Substitutions in a minibinder against a zinc ribbon domain-containing protein

The surface this binder covers is made mostly of beta strands and neighbouring loops, with a mixture of nonpolar, polar and charged side chains. It belongs to a zinc ribbon domain-containing protein from Pseudomonadaceae. Every structure and binding outcome here comes from computation, not from experiment.

Target sequence: MRNPEAHHQAVQAVANDLLARHVITEGEHQDMADLADAALMHAREELAGQLFELPAIYDVVDPASAELVGVITTGTYLRQNSSGPAGRASVEGLVRYNREGQLSMVTMSADDLGPIRGLTWTTRQGRVLNLVKVGQYEQGRRIPYLRDLESCRLALDQLEALREEGLDQTYPVLQQALAIAPFGLCPACRDRFELRDDCERCGGDGIVSRTE

The starting minibinder, 94 residues long: MKKKIKANIDLEFESKDFDDVLEKLQKAVIDVFNKEGKEFRSQQQRVLDALPEAVKAILLLDVKEAEMTFVIPNPEDEDEPLIITIRIKFKEEN

Modelled complex:
């Protein structure tokens, strides 16, 4: 769910309108409110799991400038020295629940830097920064997260090239990245060359979005 | 008398072992609070609570060096904070 607070507000507005127009009873209105609250709490718990308990890596990006502001992993916000390879980091903040039960970025000095909602960090100055998953750690190796169809298509082509050279087991990162990606083999054509171009299920891509 | 207290924790580790790094950082933080006085001691747990997640993140990024700074307000005088700067380094293996 992309913006659970906005979704919650929209559901509440619909429920209130239906009650006011006598389309639903007060009991039905309460049931809708209870479900909306439960959905919001579930979405917040899911976001916390993604940021705290998973070894995932999120880039913190200013969408207006495409600037990489920093990274978040395990609920910790860090900046790396921009002048070289990953050799030095500064811990700049922590993801914490505020008094209202909402996630916020907090400095090491306990200053609240603004809420995190739907993988978006809104700073106190009103800037909107996107949290973009770019990978996760598996057994000490960084596995990239292939979040769109084009990235997965490219990785699958590269994996096939490695297989033709007998190198796919020597360089397992592409196979691992495809295993965790939100796209998988088309169930109809399975990316088979003789079937793919005419496949109506995937439209020739050989892959489709995973349903779960 | 006004007093700004700066404490530096500089530690070097031979391996990226979570328990070893965390334990040594916790001990160093506790030593700082024991040395710097009673007025800051109520804030010790807040600093200690931040360390596990920060250490985990540092180790996952596999960096050679990391730093973090805590600014701890004096509850009796905002102009006299305790500033704790933590720097850690990992020895490079050949």
């Amino acid at each position: 769910m992309r913006n659970p607070e906005a979704h919650h507000q929209a559901v509440q507005a619909v429920a209130n309108d239906l009650l006011a127009r006598h389309v639903i009873t007060e009991g039905e209105h309460q049931d809708m409110a209870d479900l909306a609250d439960a959905a919001l709490m579930h979405a917040r718990e899911e976001l916390a799991g993604q940021l705290f308990e998973l070894p995932a890596i999120y880039d913190v990006v200013d969408p207006a400038s495409a600037e990489l502001v920093g990274v978040i992993t395990t609920g910790t916000y860090l900046r790396q020295n921009s002048s070289g390879p990953a050799g030095r980091a500064s811990v700049e903040g922590l993801v914490r629940y505020n008094r209202e039960g909402q996630l916020s970025m907090v400095t090491m000095s306990a200053d609240d830097l603004g809420p995190i909602r739907g993988l978006t960090w809104t700073t106190r100055q009103g800037r909107v920064l996107n949290l973009v998953k770019v990978g996760q750690y598996e057994q000490g190796r960084r596995i990239p997260y292939l979040r769109d169809l084009e990235s997965c298509r490219l990785a699958l082509d590269q994996l096939e090239a490695l297989r033709e050279e007998g190198l796919d087991q020597t360089y397992p990162v592409l196979q691992q990245a495809l295993a965790i990606a939100p796209f998988g083999l088309c169930p109809a054509c399975r990316d088979r060359f003789e079937l793919r171009d005419d496949c109506e299920r995937c439209g020739g891509d050989g892959i489709v979005s995973r349903t779960e | 008398m006004k007093k700004k207290i700066k404490a530096n924790i500089d530690l070097e580790f031979e391996s990226k072992d979570f328990d070893d790094v965390l334990e040594k950082l916790q001990k160093a933080v506790i030593d700082v609070f024991n040395k710097e006085g009673k007025e800051f001691r109520s804030q010790q747990q807040r600093v200690l609570d931040a360390l596990p997640e920060a250490v985990k993140a540092i180790l996952l990024l596999d960096v050679k060096e990391a730093e973090m700074t805590f600014v701890i307000p004096n509850p009796e005088d905002e102009d006299e904070p305790l500033i704790i700067t933590i720097r850690i380094k990992f020895k490079e293996e050949n």

The binder meets the target with its second helix, its second strand and the loop between them. Each variant is made from the best design so far and compared with it.

We begin with L60->I, in the helix, where leucine rests against target Y137. This variant is predicted to bind more tightly than the starting design. Isoleucine contacts target I57 and T73, so branching closer to the backbone may suit this patch. The substitution is carried forward.

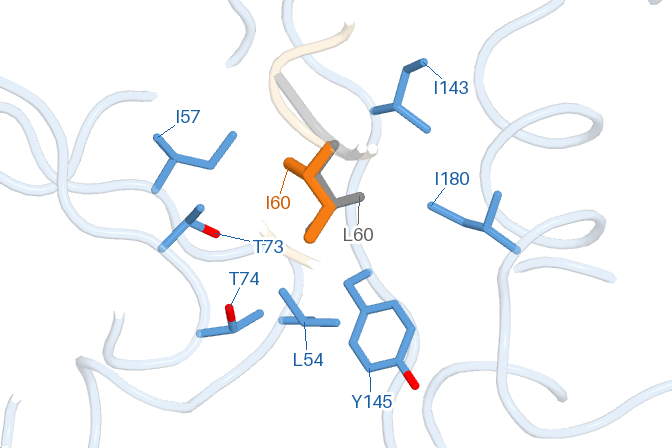
L60->I, with the old binder laid onto the new pose, the old side chain gray, the new one orange, and target residues including I57 and T73 blue. The close-ups each come from a single predicted structure, whose polar contacts are dashed; the text follows the consensus of the predictions, so the two can differ.

K64->D changes a loop residue whose backbone hydrogen-bonds to that of target G87. The variant is expected to bind about equally well. Aspartate keeps the same bond, which needs no particular side chain and may explain why reversing the charge matters little. Lysine stays.

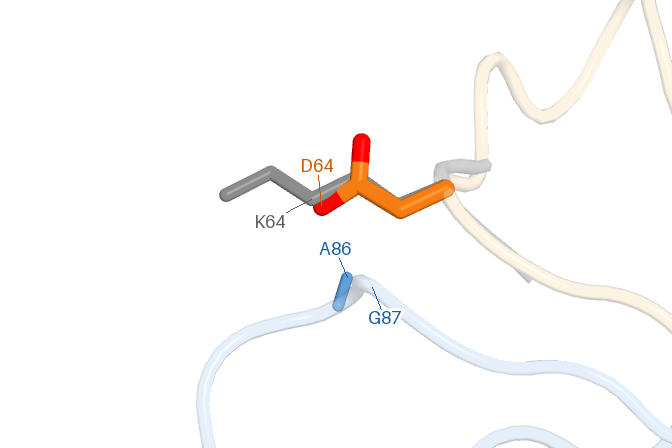
K64->D beside target A86 and G87.

A50->Q lengthens a helix residue that only grazes target L94 and M108. The bottom line is poorer predicted binding. Glutamine lies against both residues and hydrogen-bonds to the M108 backbone, gains that do not explain the loss. Alanine stays.

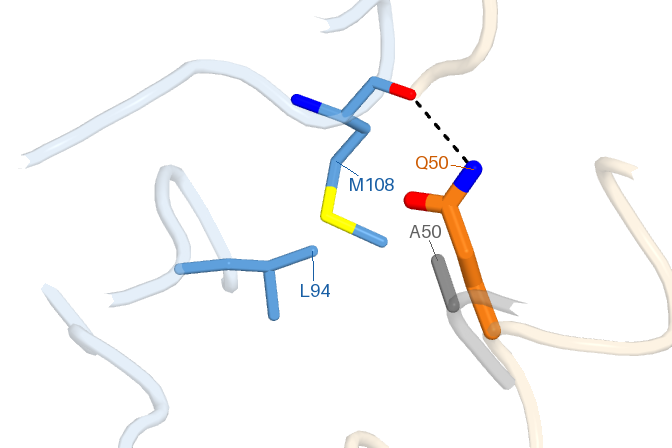
A50->Q with target L94 and M108.

A54->E puts a charge where the helix lightly brushes target T76 and V91. This variant is predicted to bind far less tightly and is dropped. No reliable pose emerges, but a plausible cause is the cost of burying a larger, charged group beside nonpolar target V91.

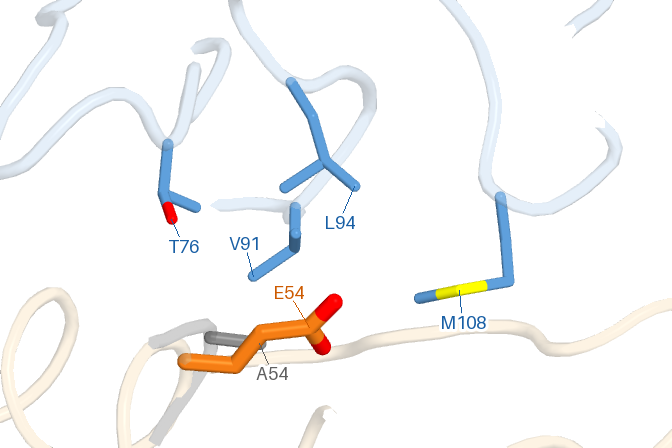
A54->E among target T76, V91, L94 and M108.

E53->Q/I60->D/F70->K changes three contacts together. Helix residue E53 has a salt bridge to target R96 and a backbone hydrogen bond to target T76, I60 touches target I57 and T73, and strand residue F70 leans on target M108. The variant is expected to bind much worse and is discarded. Its placement is uncertain. Charging two nonpolar contacts may be responsible, though the effects cannot be separated.

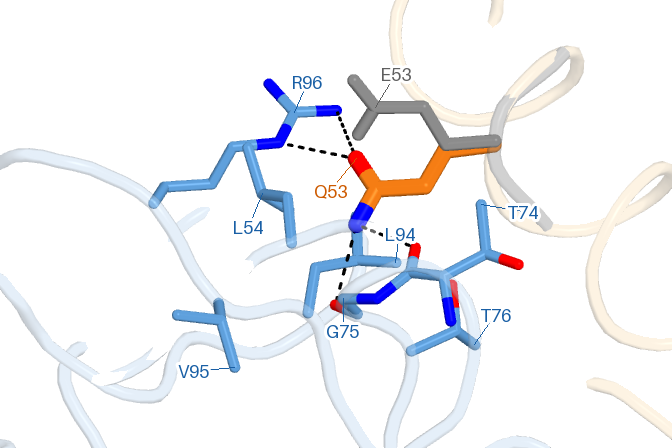
E53->Q near target T74, T76 and R96.

E53->Q/A54->V/K64->D alters the glutamate paired with target R96, the alanine near target T76 and V91, and the lysine bonded to target G87. The upshot is improved predicted binding, and all three are carried forward. Q53 trades the salt bridge for hydrogen bonds with target T74, G75, T76 and R96, and touches target L94. V54 settles against target V91, while D64 keeps the backbone bond. Since K64->D alone changed little, the gain probably comes from the polar network at 53, the fuller packing at 54, or both.

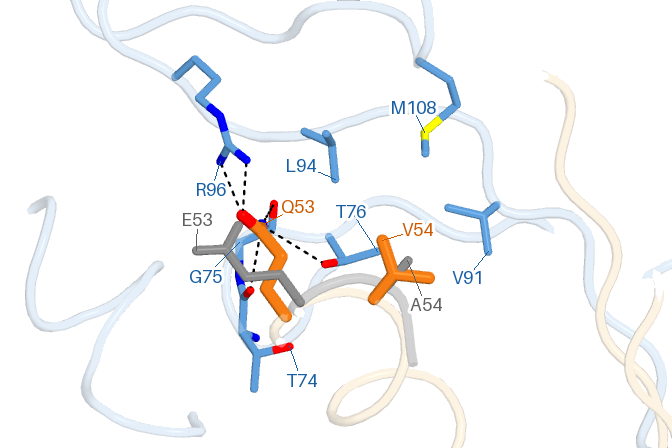
E53->Q and A54->V with target T74, G75, T76, V91 and R96.

F70->K, now alone, replaces the ring resting on target M108. This variant is predicted to bind less tightly than the best design so far. Lysine still touches M108 and bonds to its backbone, but binder R46 loses its own bond there. Binder Q53 also loses its backbone bond to target T76, and binder K56 shifts from target T74 to L54. The ring may be a better partner for methionine and may leave R46 undisturbed. F70 stays.

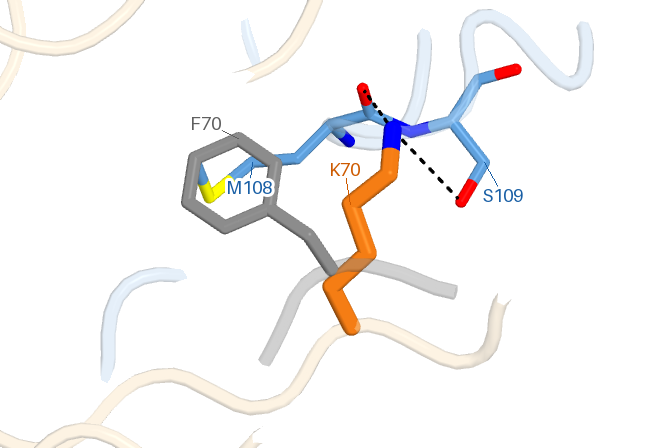
F70->K beside target M108 and S109.

M1->S/K3->R/F70->K combines that replacement of the ring on target M108 with changes to two N-terminal residues that have no lasting target contact. The variant is expected to bind worse and is set aside. S1 and R3 find no steady partner either. K70 touches target M108 and S109 and bonds to the M108 backbone, while binder R46 again loses that bond. The lysine probably accounts for the result.

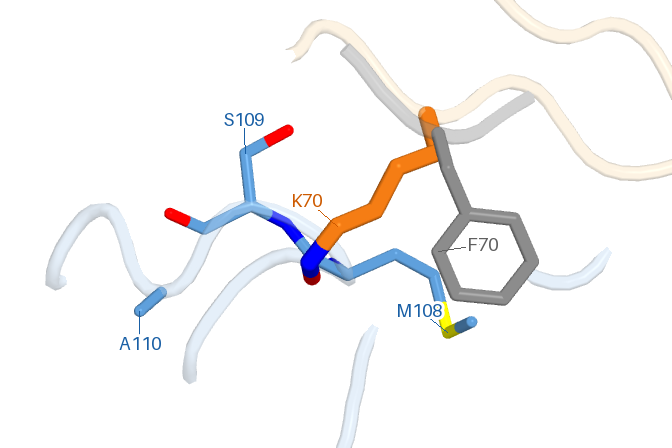
F70->K with target M108, S109 and A110.

A50->Q returns in the updated helix, where alanine just reaches target L94 and R96. The bottom line is essentially unchanged predicted binding, so alanine remains. Glutamine rests on target L94. Elsewhere, binder I60 and D64 gain contacts while Q53 and L61 lose some, and these changes may cancel. The same substitution was harmful earlier, so its effect appears to depend on its neighbours.

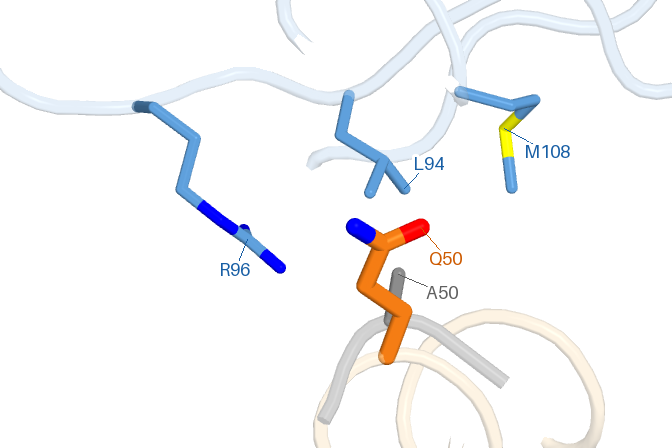
A50->Q near target L94, R96 and M108.

D64->G removes the side chain from the loop residue bonded to target G87. This variant is predicted to bind about as tightly, and D64 stays. Glycine keeps the bond and adds another to the backbone of target P85. With lysine, aspartate and glycine all tolerated, this position seems to work through its main chain.

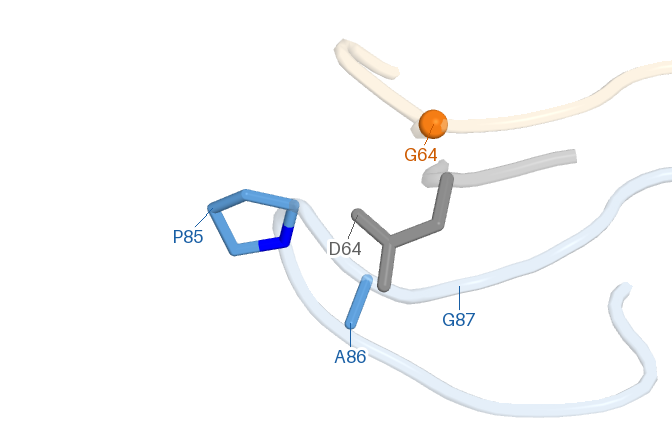
D64->G beside target P85, A86 and G87.

A50->Q/I60->D/F70->K replaces the alanine near target L94 and R96, the isoleucine against target I57, T73 and Y137, and the ring on target M108. The variant is expected to bind worse and is not kept. Q50 and K70 both bond to the target M108 backbone, while binder R46 loses its bond and Q53 loses its backbone bonds. D60 touches and hydrogen-bonds to target Y137 but leaves I57 and T73. That lost packing may hurt, although F70->K alone could explain the outcome.

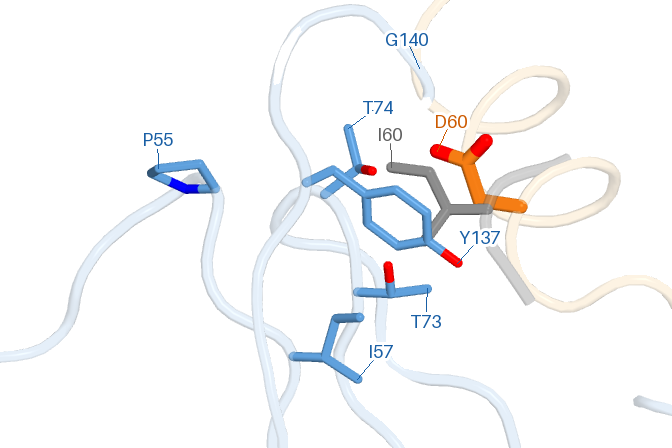
I60->D among target I57, T73, T74 and Y137.

V71->T adds a hydroxyl to a strand residue whose backbone bonds to target S109. On balance, predicted binding is unaffected, and valine stays. Threonine keeps that bond and adds another to S109, which perhaps only replaces a bond to water.

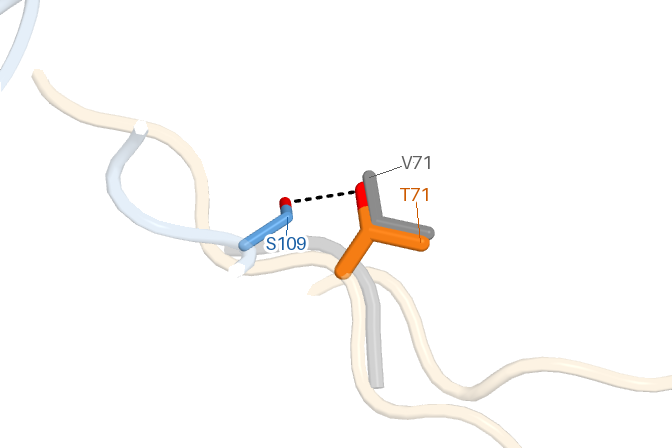
V71->T next to target S109.

E65->R reverses the charge of a strand residue that forms a salt bridge with target R88 and backbone bonds with target G87 and A89. This variant is predicted to bind about as tightly, so E65 remains. Arginine keeps the backbone bonds and lies along R88 despite the like charge, while binder V63 and E67 gain contacts with target R88 and S90 respectively. Backbone pairing probably matters more here than the salt bridge.

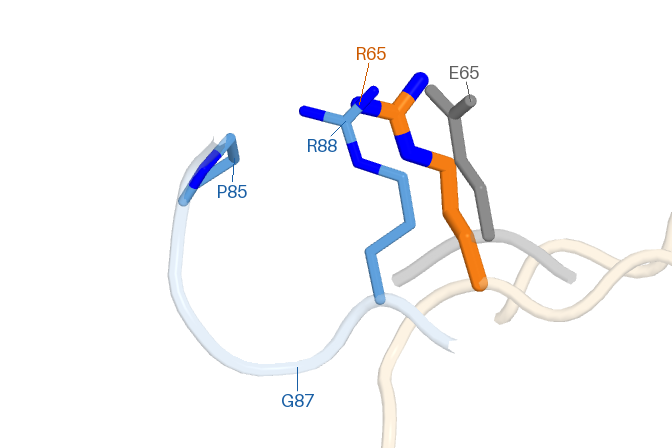
E65->R with target P85, G87 and R88.

R46->A/I60->K/F70->M changes the helix arginine that bonds to the target M108 backbone and touches A110, the isoleucine on target I57, T73 and Y137, and the ring on M108. The variant is expected to bind far worse and is rejected. A46 touches target S109 but lacks the hydrogen bond. K60 keeps target Y137 and bonds to T74, giving up I57 and T73. M70 still meets target M108, now joined by binder V54 and M68, but Q53 loses its backbone bonds and K56 leaves target T74. Weakening both ends of the helix contact may explain the large drop, though no single substitution can be blamed.

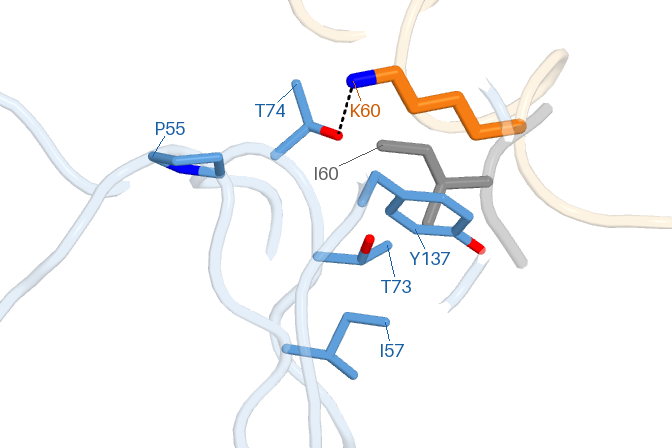
I60->K among target I57, T73, T74 and Y137.

V54->A/L61->F/E65->F alters the valine on target V91, the helix leucine against target V71, T73 and L78, and the glutamate engaging target G87, R88 and A89. The net result is poorer predicted binding, and none is kept. A54 only skims target T76 and V91, F61 retains target V71 and L78 but not T73, and F65 loses the salt bridge and the bond to target G87. Binder Q53 also loses some hydrogen bonding. Several small losses may be adding up.

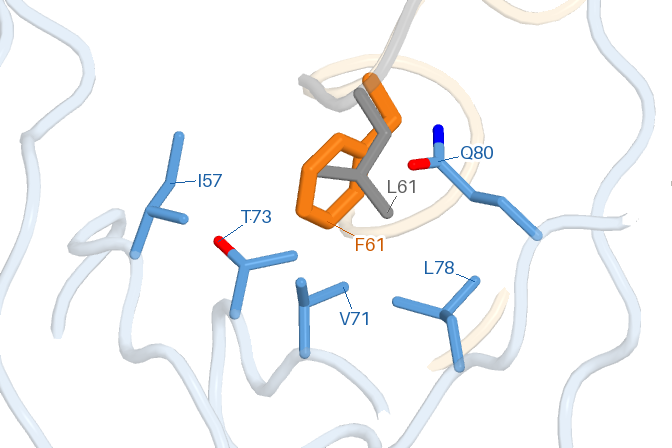
L61->F near target V71, T73 and L78.

The best design overall is E53->Q/A54->V/L60->I/K64->D. It is predicted to bind far better than the start, with a confidently modelled interface.

Its sequence: MKKKIKANIDLEFESKDFDDVLEKLQKAVIDVFNKEGKEFRSQQQRVLDALPQVVKAILILDVDEAEMTFVIPNPEDEDEPLIITIRIKFKEEN

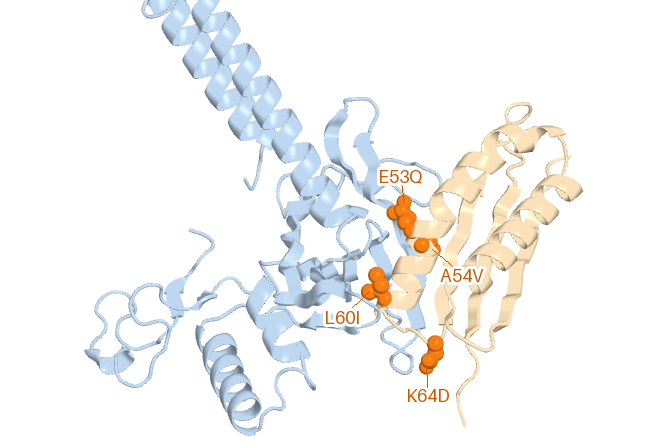
The final complex, with the target pale blue, the binder pale orange and the side chains that differ from the start as orange spheres.

For this target, the predictions favor a helix with aliphatic side chains against the strands: binder V54 and I58 on target V91, I60 on target I57, T73 and Y137, and L61 on target V71, T73 and L78. Beside them, binder Q53 links target T74, G75, T76 and R96, though its benefit is seen only together with V54. At target M108, the favored arrangement is the ring of binder F70 with a hydrogen bond from binder R46.

Binder positions 64, 65 and 67 pair with the backbone of target G87, A89 and V91. Positions 64 and 65 accept either charge, and position 71 takes valine or threonine. The predictions favor preserving that pairing and leaving alanine at 50. They argue against glutamate at 54 and lysine at 70 and, on evidence from combined substitutions only, against a charge at 60 or the loss of R46.